# Fitting a nanobody to the hydrophobic strands of an S24/S26 peptidase domain

A protein surface that mixes exposed hydrophobic side chains with charged ones poses a double problem: a binder must cover the former without stranding the latter away from water. The site examined here, on a peptidase S24 and S26 domain protein from Thermodesulfobium, was of this kind. The binder was a 122-residue nanobody. All structures were computed, and each reported change in binding is a model's assessment of the predicted interface rather than a measurement.

Target sequence: MQRTGFPSPARNYEKLDLDFNKLLIDSPSSTFFFKTKRDYKELGLKNGDIIIVDRSKNPKKSVLSVVLLDGRLTIKDTSDIKPETEIFGKITYVIRKL

Starting nanobody: QVQLQESGGGLVQAGGSLRLSCAASGTMSRIEISGWYRQAPGKEREFVATIMSSGSTTYADSVKGRFTISRDNAKNTVYLQMNSLKPEDTAVYYCAVYGLTKGRYRILEPYWGQGTQVTVSS

Predicted complex (target, then binder):
């Protein structure tokens, strides 16, 4: 059954070798996990979200990143930071337990 | 358990120098970000300096040109060289790190030291 106007052909799920390390981690040596300790309401993040951060990626456009502000890691959209702000890494995934 | 211990504080005359050290012990396997903070009596704790594992450094405006943060990766130790000290630098200095611990998969968490007193006399 198609969804309204945007059909997506089914993939062959019996051949999916689901290895979350391979799926979620491009560069293991530069990838870190961060658990949020508060809501970031304007960014759509909730307390307890697991954030996957890749330090090997250079966020050149408006993306969510972990940044260092006054010696503390926090999450910002890169469009909302000063150019001199130290970026720790790009957020590649958010994992939320419902 | 991870423990951070600051050392190198003390009493110094204005214009003098001190070098603070912060050594990580316990299950800390790797430090990604190290920083120094200070709290003077009756004031809120303020940021002083940070150094990332890449070597990138950031300083509070009040200490730029006088303080230098550095690290020794082999010893899991971060340093703060404080020159041209002023009475306004009198505070308890805390180190803090974001680091990985042994036995935990790449989870980055903050850890704080207990502080060391720096007193600068006029």
């Amino acid at each position: 059954m198609q969804r309204t106007g945007f059909p997506s052909p089914a993939r062959n799920y019996e051949k999916l070798d689901l290895d979350f390390n391979k799926l979620l981690i491009d560069s293991p040596s530069s990838t870190f996990f961060f658990k949020t300790k508060r809501d970031y309401k304007e960014l759509g993040l909730k307390n307890g979200d697991i954030i996957i951060v890749d330090r090997s990626k250079n966020p050149k456009k408006s993306v969510l990143s972990v940044v260092l502000l006054d010696g503390r890691l926090t999450i910002k959209d890169t469009s909302d930071i000063k150019p001199e702000t130290e970026i720790f890494g790009k957020i590649t995934y958010v994992i939320r337990k419902l | 358990q991870v423990q951070l211990q600051e050392s190198g504080g003390g009493l110094v005359q204005a214009g003098g120098s001190l070098r603070l050290s912060c050594a990580a012990s316990g299950t800390m396997s790797r430090i990604e970000i190290s920083g120094w903070y200070r709290q003077a009596p009756g004031k809120e704790r303020e940021f002083v300096a940070t150094i990332m594992s890449s070597g990138s450094t950031t300083y509070a405006d009040s200490v730029k040109g006088r303080f230098t943060i550095s690290r020794d990766n082999a010893k899991n130790t971060v340093y703060l060289q404080m020159n041209s000290l002023k009475p306004e630098d009198t505070a308890v200095y805390y180190c803090a790190v974001y680091g990985l611990t042994k036995g935990r998969y790449r989870i980055l968490e903050p850890y704080w030291g207990q502080g060391t007193q720096v007193t600068v006399s006029s």

Residues are numbered sequentially along each chain, without an antibody numbering scheme. In the starting model, the nanobody's CDR3 ran beside the target strand carrying Phe32 and Phe33, with Arg106 and Leu108 hydrogen-bonded to Phe33, backbone to backbone. Ile33 of CDR1 rested against target Leu68, Leu73 and Phe88, while framework Tyr37 and Phe47 covered the target loop around Gly71. Each round edited the parent, the best design up to that point.

## Round 1: T50D/S53I

The CDR2 pair T50D/S53I ranked lower than the parent, and the model could not place the variant reliably. Thr50 had lain against target Leu68 and Gly71, and Ser53 had hydrogen-bonded to target Arg55. A carboxylate beside a leucine and the loss of a hydroxyl were both plausible costs, but they were not separated.

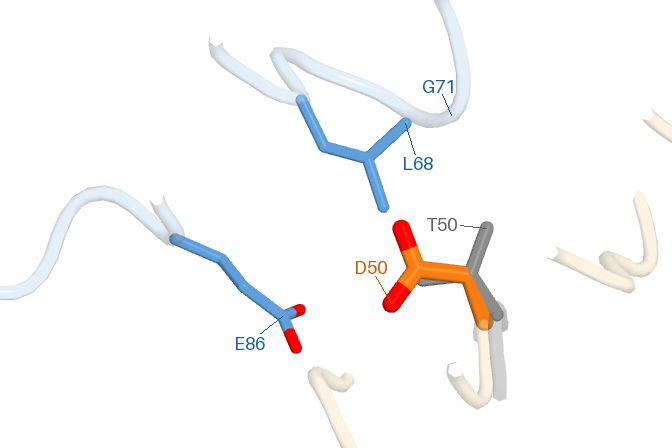
T50D near target Leu68, Gly71 and Glu86, with the old side chain in gray, the new one in orange and target residues in blue. Only one of the repeated predictions is pictured each time, with dashes for its possible hydrogen bonds; the text follows the consensus of the predictions, so the two can differ.

## Round 2: R106K

R106K was predicted to be neutral. Lysine gave up arginine's packing against target Pro28 but kept the hydrogen bond to that residue's backbone and the main-chain pairing with Phe33. Either long, basic side chain appeared adequate here, and the parent was retained.

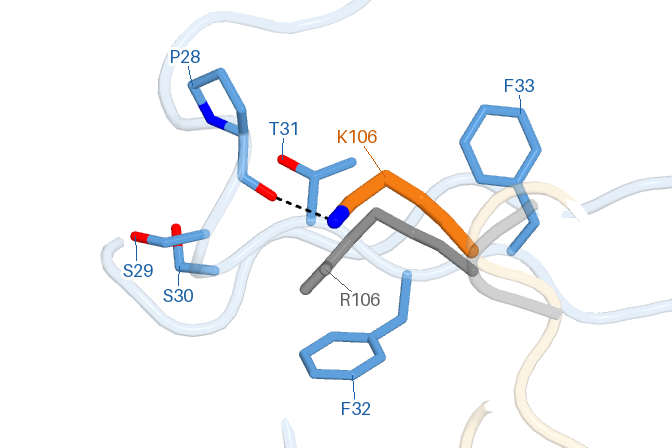
R106K beside the target segment from Pro28 to Phe33.

## Round 3: Y98M

Y98M scored level with the parent and was not kept. Tyr98 of CDR3 had touched target Arg72 and Leu73 and hydrogen-bonded to the Leu73 backbone. Methionine lost that bond and settled against Phe34 and Leu73, while binder Ile33 left target Leu68. The new hydrophobic contact may have offset the losses.

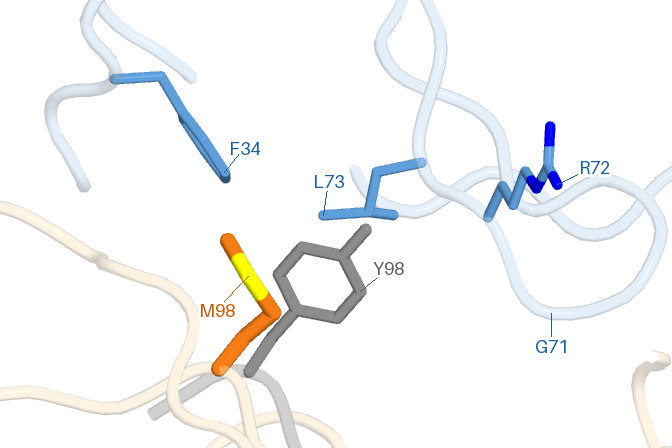
Y98M with target Phe34, Gly71, Arg72 and Leu73.

## Round 4: Y105L

The ranking did not move with Y105L, so the parent stood. Neither tyrosine nor leucine held a persistent contact with the target from this CDR3 position, which probably left little to gain or lose.

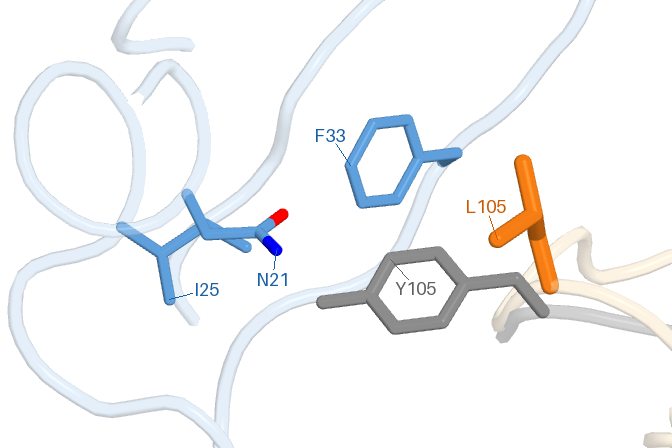
Y105L near target Asn21, Ile25 and Phe33.

## Round 5: E32M

E32M came out even in the prediction and was set aside. Methionine preserved the CDR1 contact with target Phe32 but could not form glutamate's salt bridge to Arg55, and binder Ser53 also lost its hydrogen bond to that arginine. These polar links seemed dispensable, perhaps because water competes well for such groups.

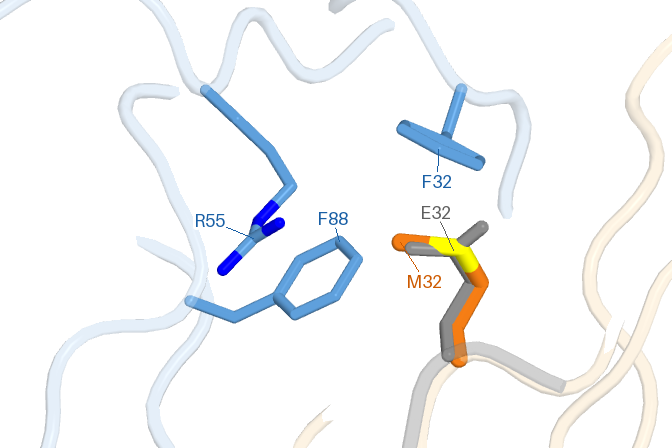
E32M among target Phe32, Arg55 and Phe88.

## Round 6: T50N/S56W/L100R/I107R

T50N/S56W/L100R/I107R was computed to be unfavorable, and no dependable binding pose emerged. In the parent, Thr50 had met target Leu68 and Gly71, Ser56 had hydrogen-bonded to Glu86, Leu100 had covered Phe32, and Ile107 had grazed Phe33. Placing two arginines at hydrophobic positions may have been costly, although either CDR2 edit could also have been responsible.

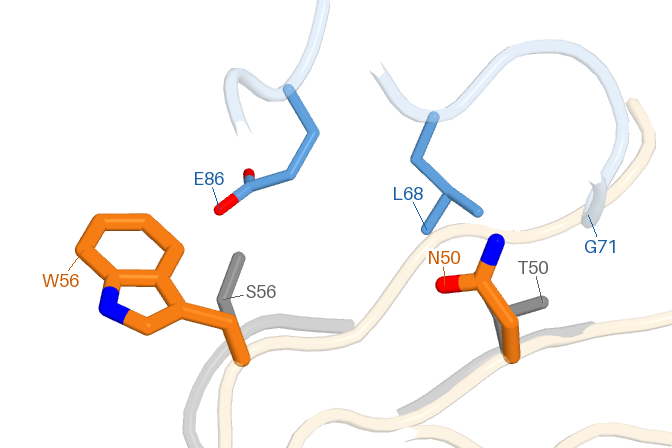
T50N and S56W near target Leu68, Gly71 and Glu86, with the variant superimposed on the parent's pose.

## Round 7: Y105W

Y105W ranked alongside the parent and was not adopted. Like leucine before it, the larger indole found no steady partner on the target, suggesting that size alone did not engage position 105 in this parent.

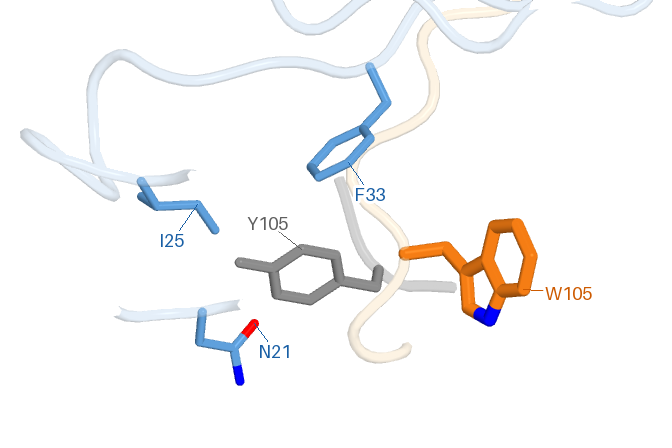
Y105W near target Asn21, Ile25 and Phe33.

## Round 8: I33E/Y98L

I33E/Y98L scored far below the parent and left the complex too uncertain to interpret. Ile33 had occupied the patch formed by target Leu68, Leu73 and Phe88, which offered no countercharge for a glutamate. Leucine at 98 also removed the hydroxyl available to bond with the Leu73 backbone. Since methionine had been tolerated at 98, the charge at 33 was the likelier cause, though it was not tested alone.

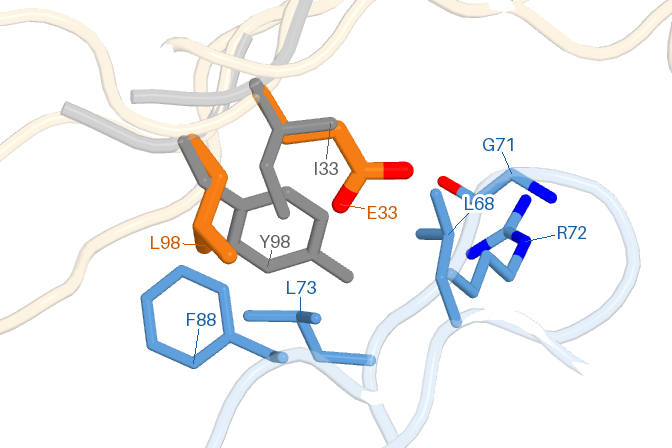
I33E and Y98L, superimposed on the parent's pose, with target Leu68, Arg72, Leu73 and Phe88.

## Round 9: E32Y/I33Y/Y98E/R106I

E32Y/I33Y/Y98E/R106I was predicted to be strongly deleterious, again without a trustworthy pose. The edits removed the acidic partner of target Arg55, enlarged the residue facing Leu68, Leu73 and Phe88, put a charge beside Leu73, and took away the basic side chain that had reached Pro28. Crowding and charge burial were both possible, and no single edit could be blamed.

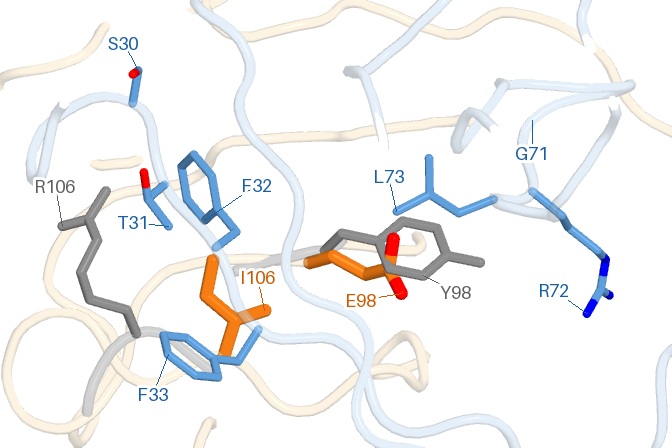
R106I and Y98E, superimposed on the parent's pose, with target Phe32, Phe33, Arg72 and Leu73.

## Round 10: E32R/S56D/Y98V/R106T

E32R/S56D/Y98V/R106T came out behind in the prediction. The nanobody shifted, and positions 32, 56 and 98 lost their hold on the target. Thr106 lay against target Phe34 and paired with the backbone of Lys35 instead of Phe33. Binder Tyr105 and Ile107 found new contacts with target Ile50 and Lys35, but binder Ile33 left Leu68 and Phe88. Like charges may have contributed, since the edits put arginine where target Arg55 had been the partner and aspartate where Glu86 had been.

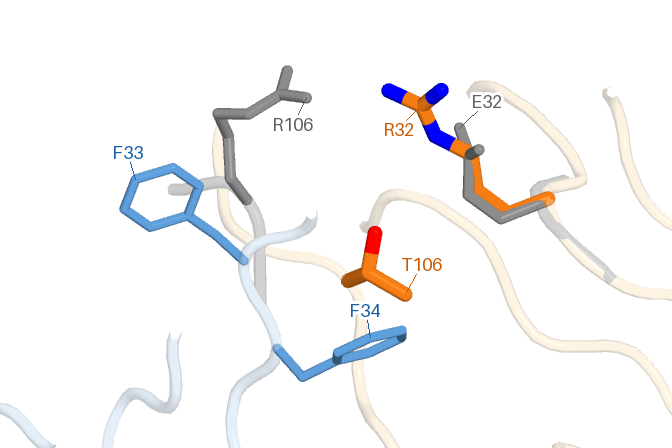
R106T and E32R, with the parent superimposed on the new pose and target Phe33 and Phe34 shown.

## Round 11: I107W

I107W ranked higher and became the new parent. Isoleucine had only brushed target Phe33, whereas tryptophan spread across Phe33, Phe34 and Ile50, and neighboring Arg106 gained contact with target Phe32. The broad indole presumably helped by covering hydrophobic surface that had been left open.

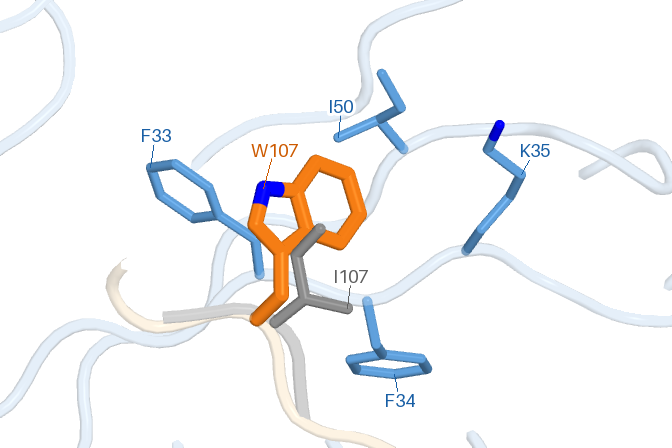
I107W with target Phe33, Phe34, Lys35 and Ile50.

## Round 12: T58S/W107V

T58S/W107V scored above the parent, and both edits were carried forward. Position 58 in CDR2 had no lasting target contact before or after, and valine at 107 reached only Phe33. The Glu32 salt bridge to target Arg55 disappeared, as did the hydrogen bonds from Arg106 to the backbone of target Pro28 and Ser29. However, binder Tyr105 now lay against target Asn21 and hydrogen-bonded to it. This suggested that CDR3 had more than one useful arrangement.

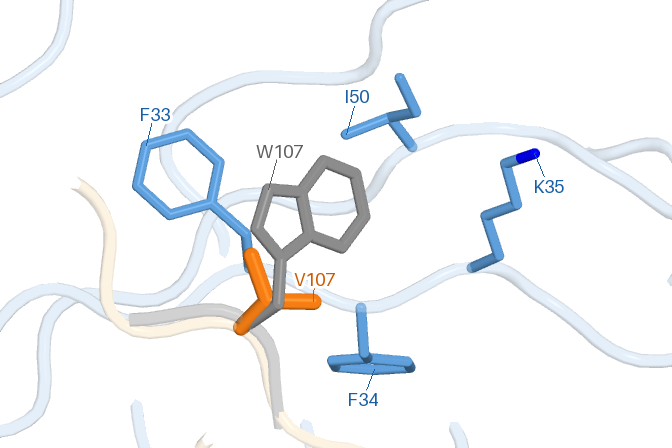
W107V with target Phe33, Phe34, Lys35 and Ile50.

## Round 13: I33V/R106K/V107F/L108I

The prediction placed I33V/R106K/V107F/L108I below the parent. Phe107 covered target Phe33, Phe34 and Ile50, Ile108 added Phe34, Lys106 bonded to the Pro28 and Thr31 backbone, and binder Glu32 regained Arg55 and touched Phe88. The shorter Val33, however, kept Leu68 while losing Leu73 and Phe88. That retreat may have outweighed the gains, but the edits were not separated.

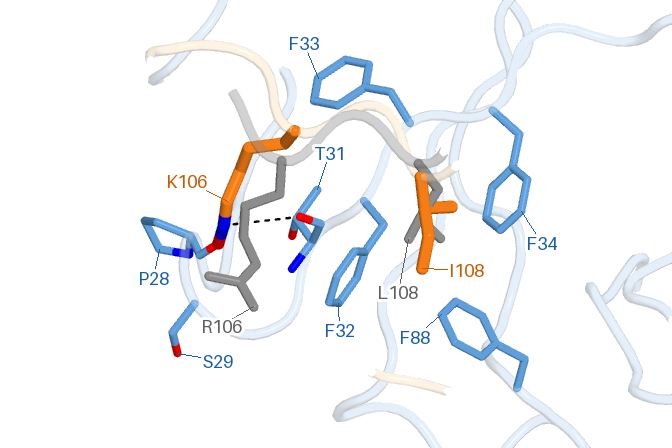
R106K and L108I with target Pro28, Thr31, Phe32, Phe33, Phe34 and Phe88.

## Round 14: V107W

V107W was computed to be unfavorable, so valine stayed. Tryptophan again reached target Phe34 and Ile50, and Arg106 gained hydrogen bonds to the backbone of target Pro28, Ser29 and Thr31. Meanwhile, binder Tyr105 lost target Asn21 and Phe33. With Ser58 present, the indole's wider coverage apparently did not repay the loss of the Tyr105 contacts.

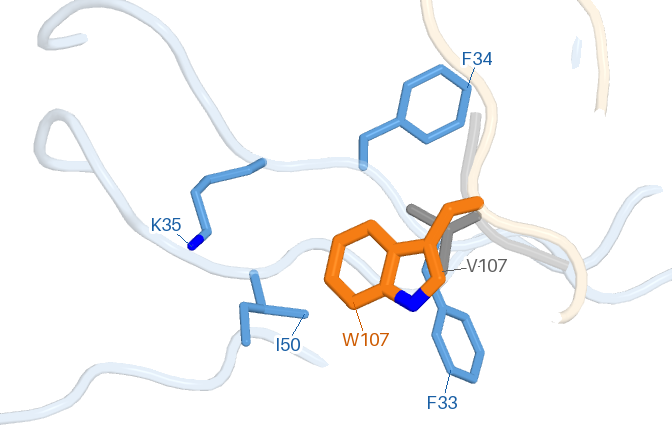
V107W with target Phe33, Phe34, Lys35 and Ile50.

## Round 15: L100H

L100H was predicted to be neutral and was not retained. Histidine rested against target Phe32 as leucine had, and Arg106 added a hydrogen bond to the backbone of target Ser29. An imidazole ring seemed an acceptable substitute for an aliphatic group against this phenylalanine.

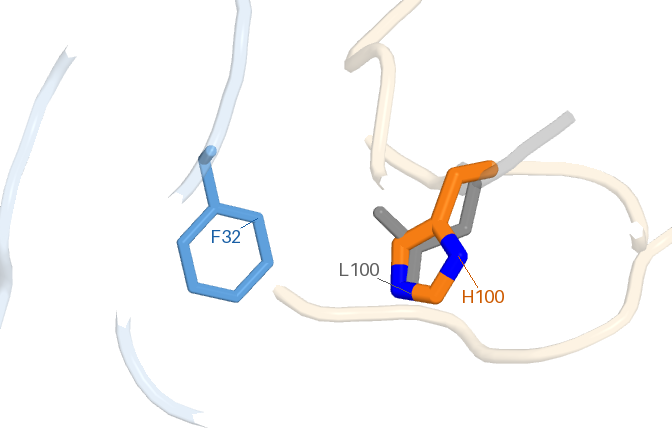
L100H beside target Phe32.

## Round 16: L108V

L108V ranked far lower than the parent. Valine maintained the main-chain pairing with target Phe33 and the contact with Phe32, but exchanged Phe88 for Phe34. Binder Tyr105 lost target Asn21 and Tyr98 lost Arg72, although Glu32 recovered Arg55 and Arg106 bonded to the Pro28 backbone. In this parent, with valine also at 107, leucine's longer reach may have been needed to seat the loop.

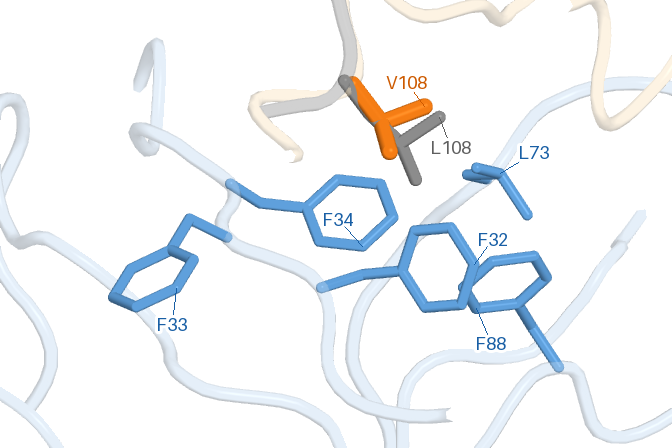
L108V among target Phe32, Phe33, Phe34, Leu73 and Phe88.

## Round 17: P110E

P110E was predicted to be beneficial and entered the parent. Proline, late in CDR3, had touched target Lys37. Glutamate instead lay along target Arg72 and formed a salt bridge with it, and framework Tyr37 also came into contact with that arginine. Charge pairing supported by aromatic packing was a plausible source of the gain.

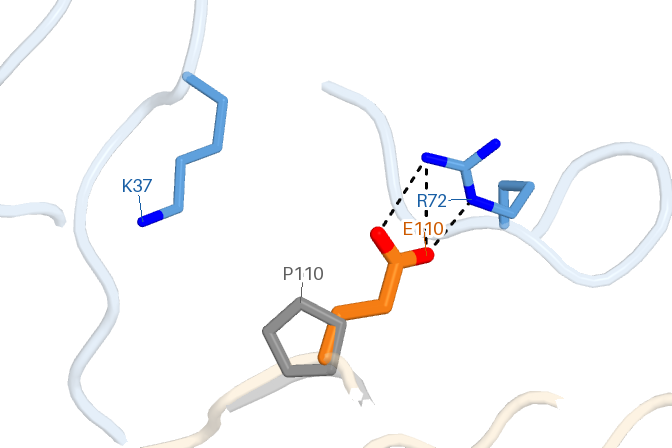
P110E with target Lys37 and Arg72.

## Round 18: S53R/R106K/V107W/L108V

S53R/R106K/V107W/L108V came out ahead in the prediction, and all four edits were kept. Ser53 had only skimmed target Arg55, and Arg53 made no stable contact. Lys106 retained the Phe33 pairing, while its other hydrogen bond moved from the backbone of target Pro28 to that of Ser29. Trp107 covered Phe33, Phe34 and Ile50, and Val108 again traded Phe88 for Phe34. Binder Glu32 regained Arg55, and Tyr37 lost a bond to the Asp70 backbone.

V107W and L108V had each ranked lower alone, in a parent lacking Glu110. A large residue at 107 may suit a small one at 108, and this time Tyr105 kept target Asn21, but the other substitutions could equally have mattered.

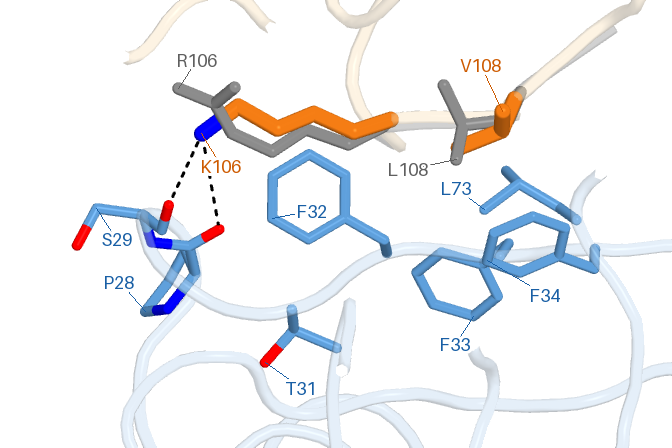
R106K and L108V with target Pro28, Ser29, Phe32, Phe33, Phe34 and Leu73.

## Round 19: S29R/E109N

S29R/E109N scored on a par with the parent, which was retained. Position 29 of CDR1 stayed clear of the target with either side chain, and asparagine at 109 lost only glutamate's marginal contact with target Lys37. Both positions appeared peripheral.

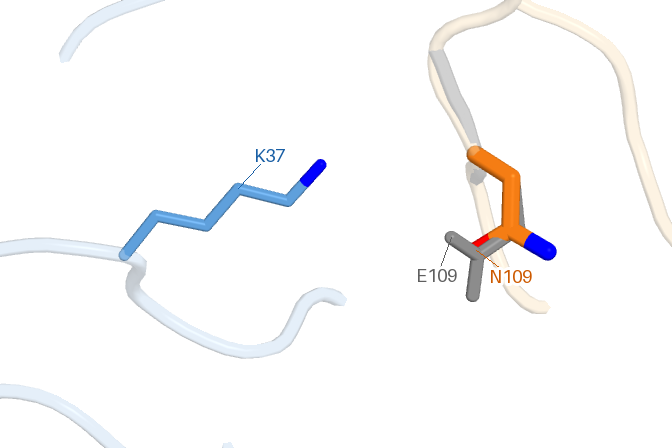
E109N near target Lys37.

## The resulting design and the preferences of the site

The best design was that of round 18, which differed from the start by S53R/T58S/R106K/I107W/L108V/P110E. It ranked far higher than the starting nanobody, and its interface was predicted with confidence.

Final sequence: QVQLQESGGGLVQAGGSLRLSCAASGTMSRIEISGWYRQAPGKEREFVATIMRSGSTSYADSVKGRFTISRDNAKNTVYLQMNSLKPEDTAVYYCAVYGLTKGRYKWVEEYWGQGTQVTVSS

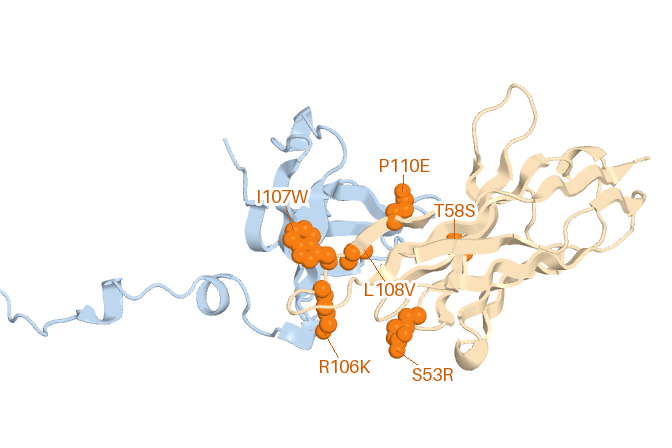
The final complex, with the target in pale blue, the nanobody in pale orange and the side chains that differ from the start as orange spheres.

The predictions favored a CDR3 that paired its main chain with target Phe33 through positions 106 and 108. Arginine or lysine suited 106, and leucine or histidine suited 100, against target Phe32. Positions 107 and 108 were best treated as a hydrophobic pair, with Val107/Leu108 and Trp107/Val108 each favored in its own background. Tyr105 mattered little at first but ultimately hydrogen-bonded to target Asn21 and touched Ile25 and Phe33.

On the other side of the site, the favored designs kept Ile33 against target Leu73, Met52 against Leu68, and Tyr37, Phe47 and Thr50 around Gly71. An acidic residue at 110 paired with target Arg72, which was also flanked by binder Tyr37, Tyr98 and Trp112. The salt bridge from Glu32 to target Arg55 appeared optional.

The predictions argued against shortening 108 while 107 was also small. Less directly, because the evidence came from combined edits, they disfavored replacing Ile33 or Thr50, putting charges against hydrophobic patches, and facing target Arg55 or Glu86 with a like charge.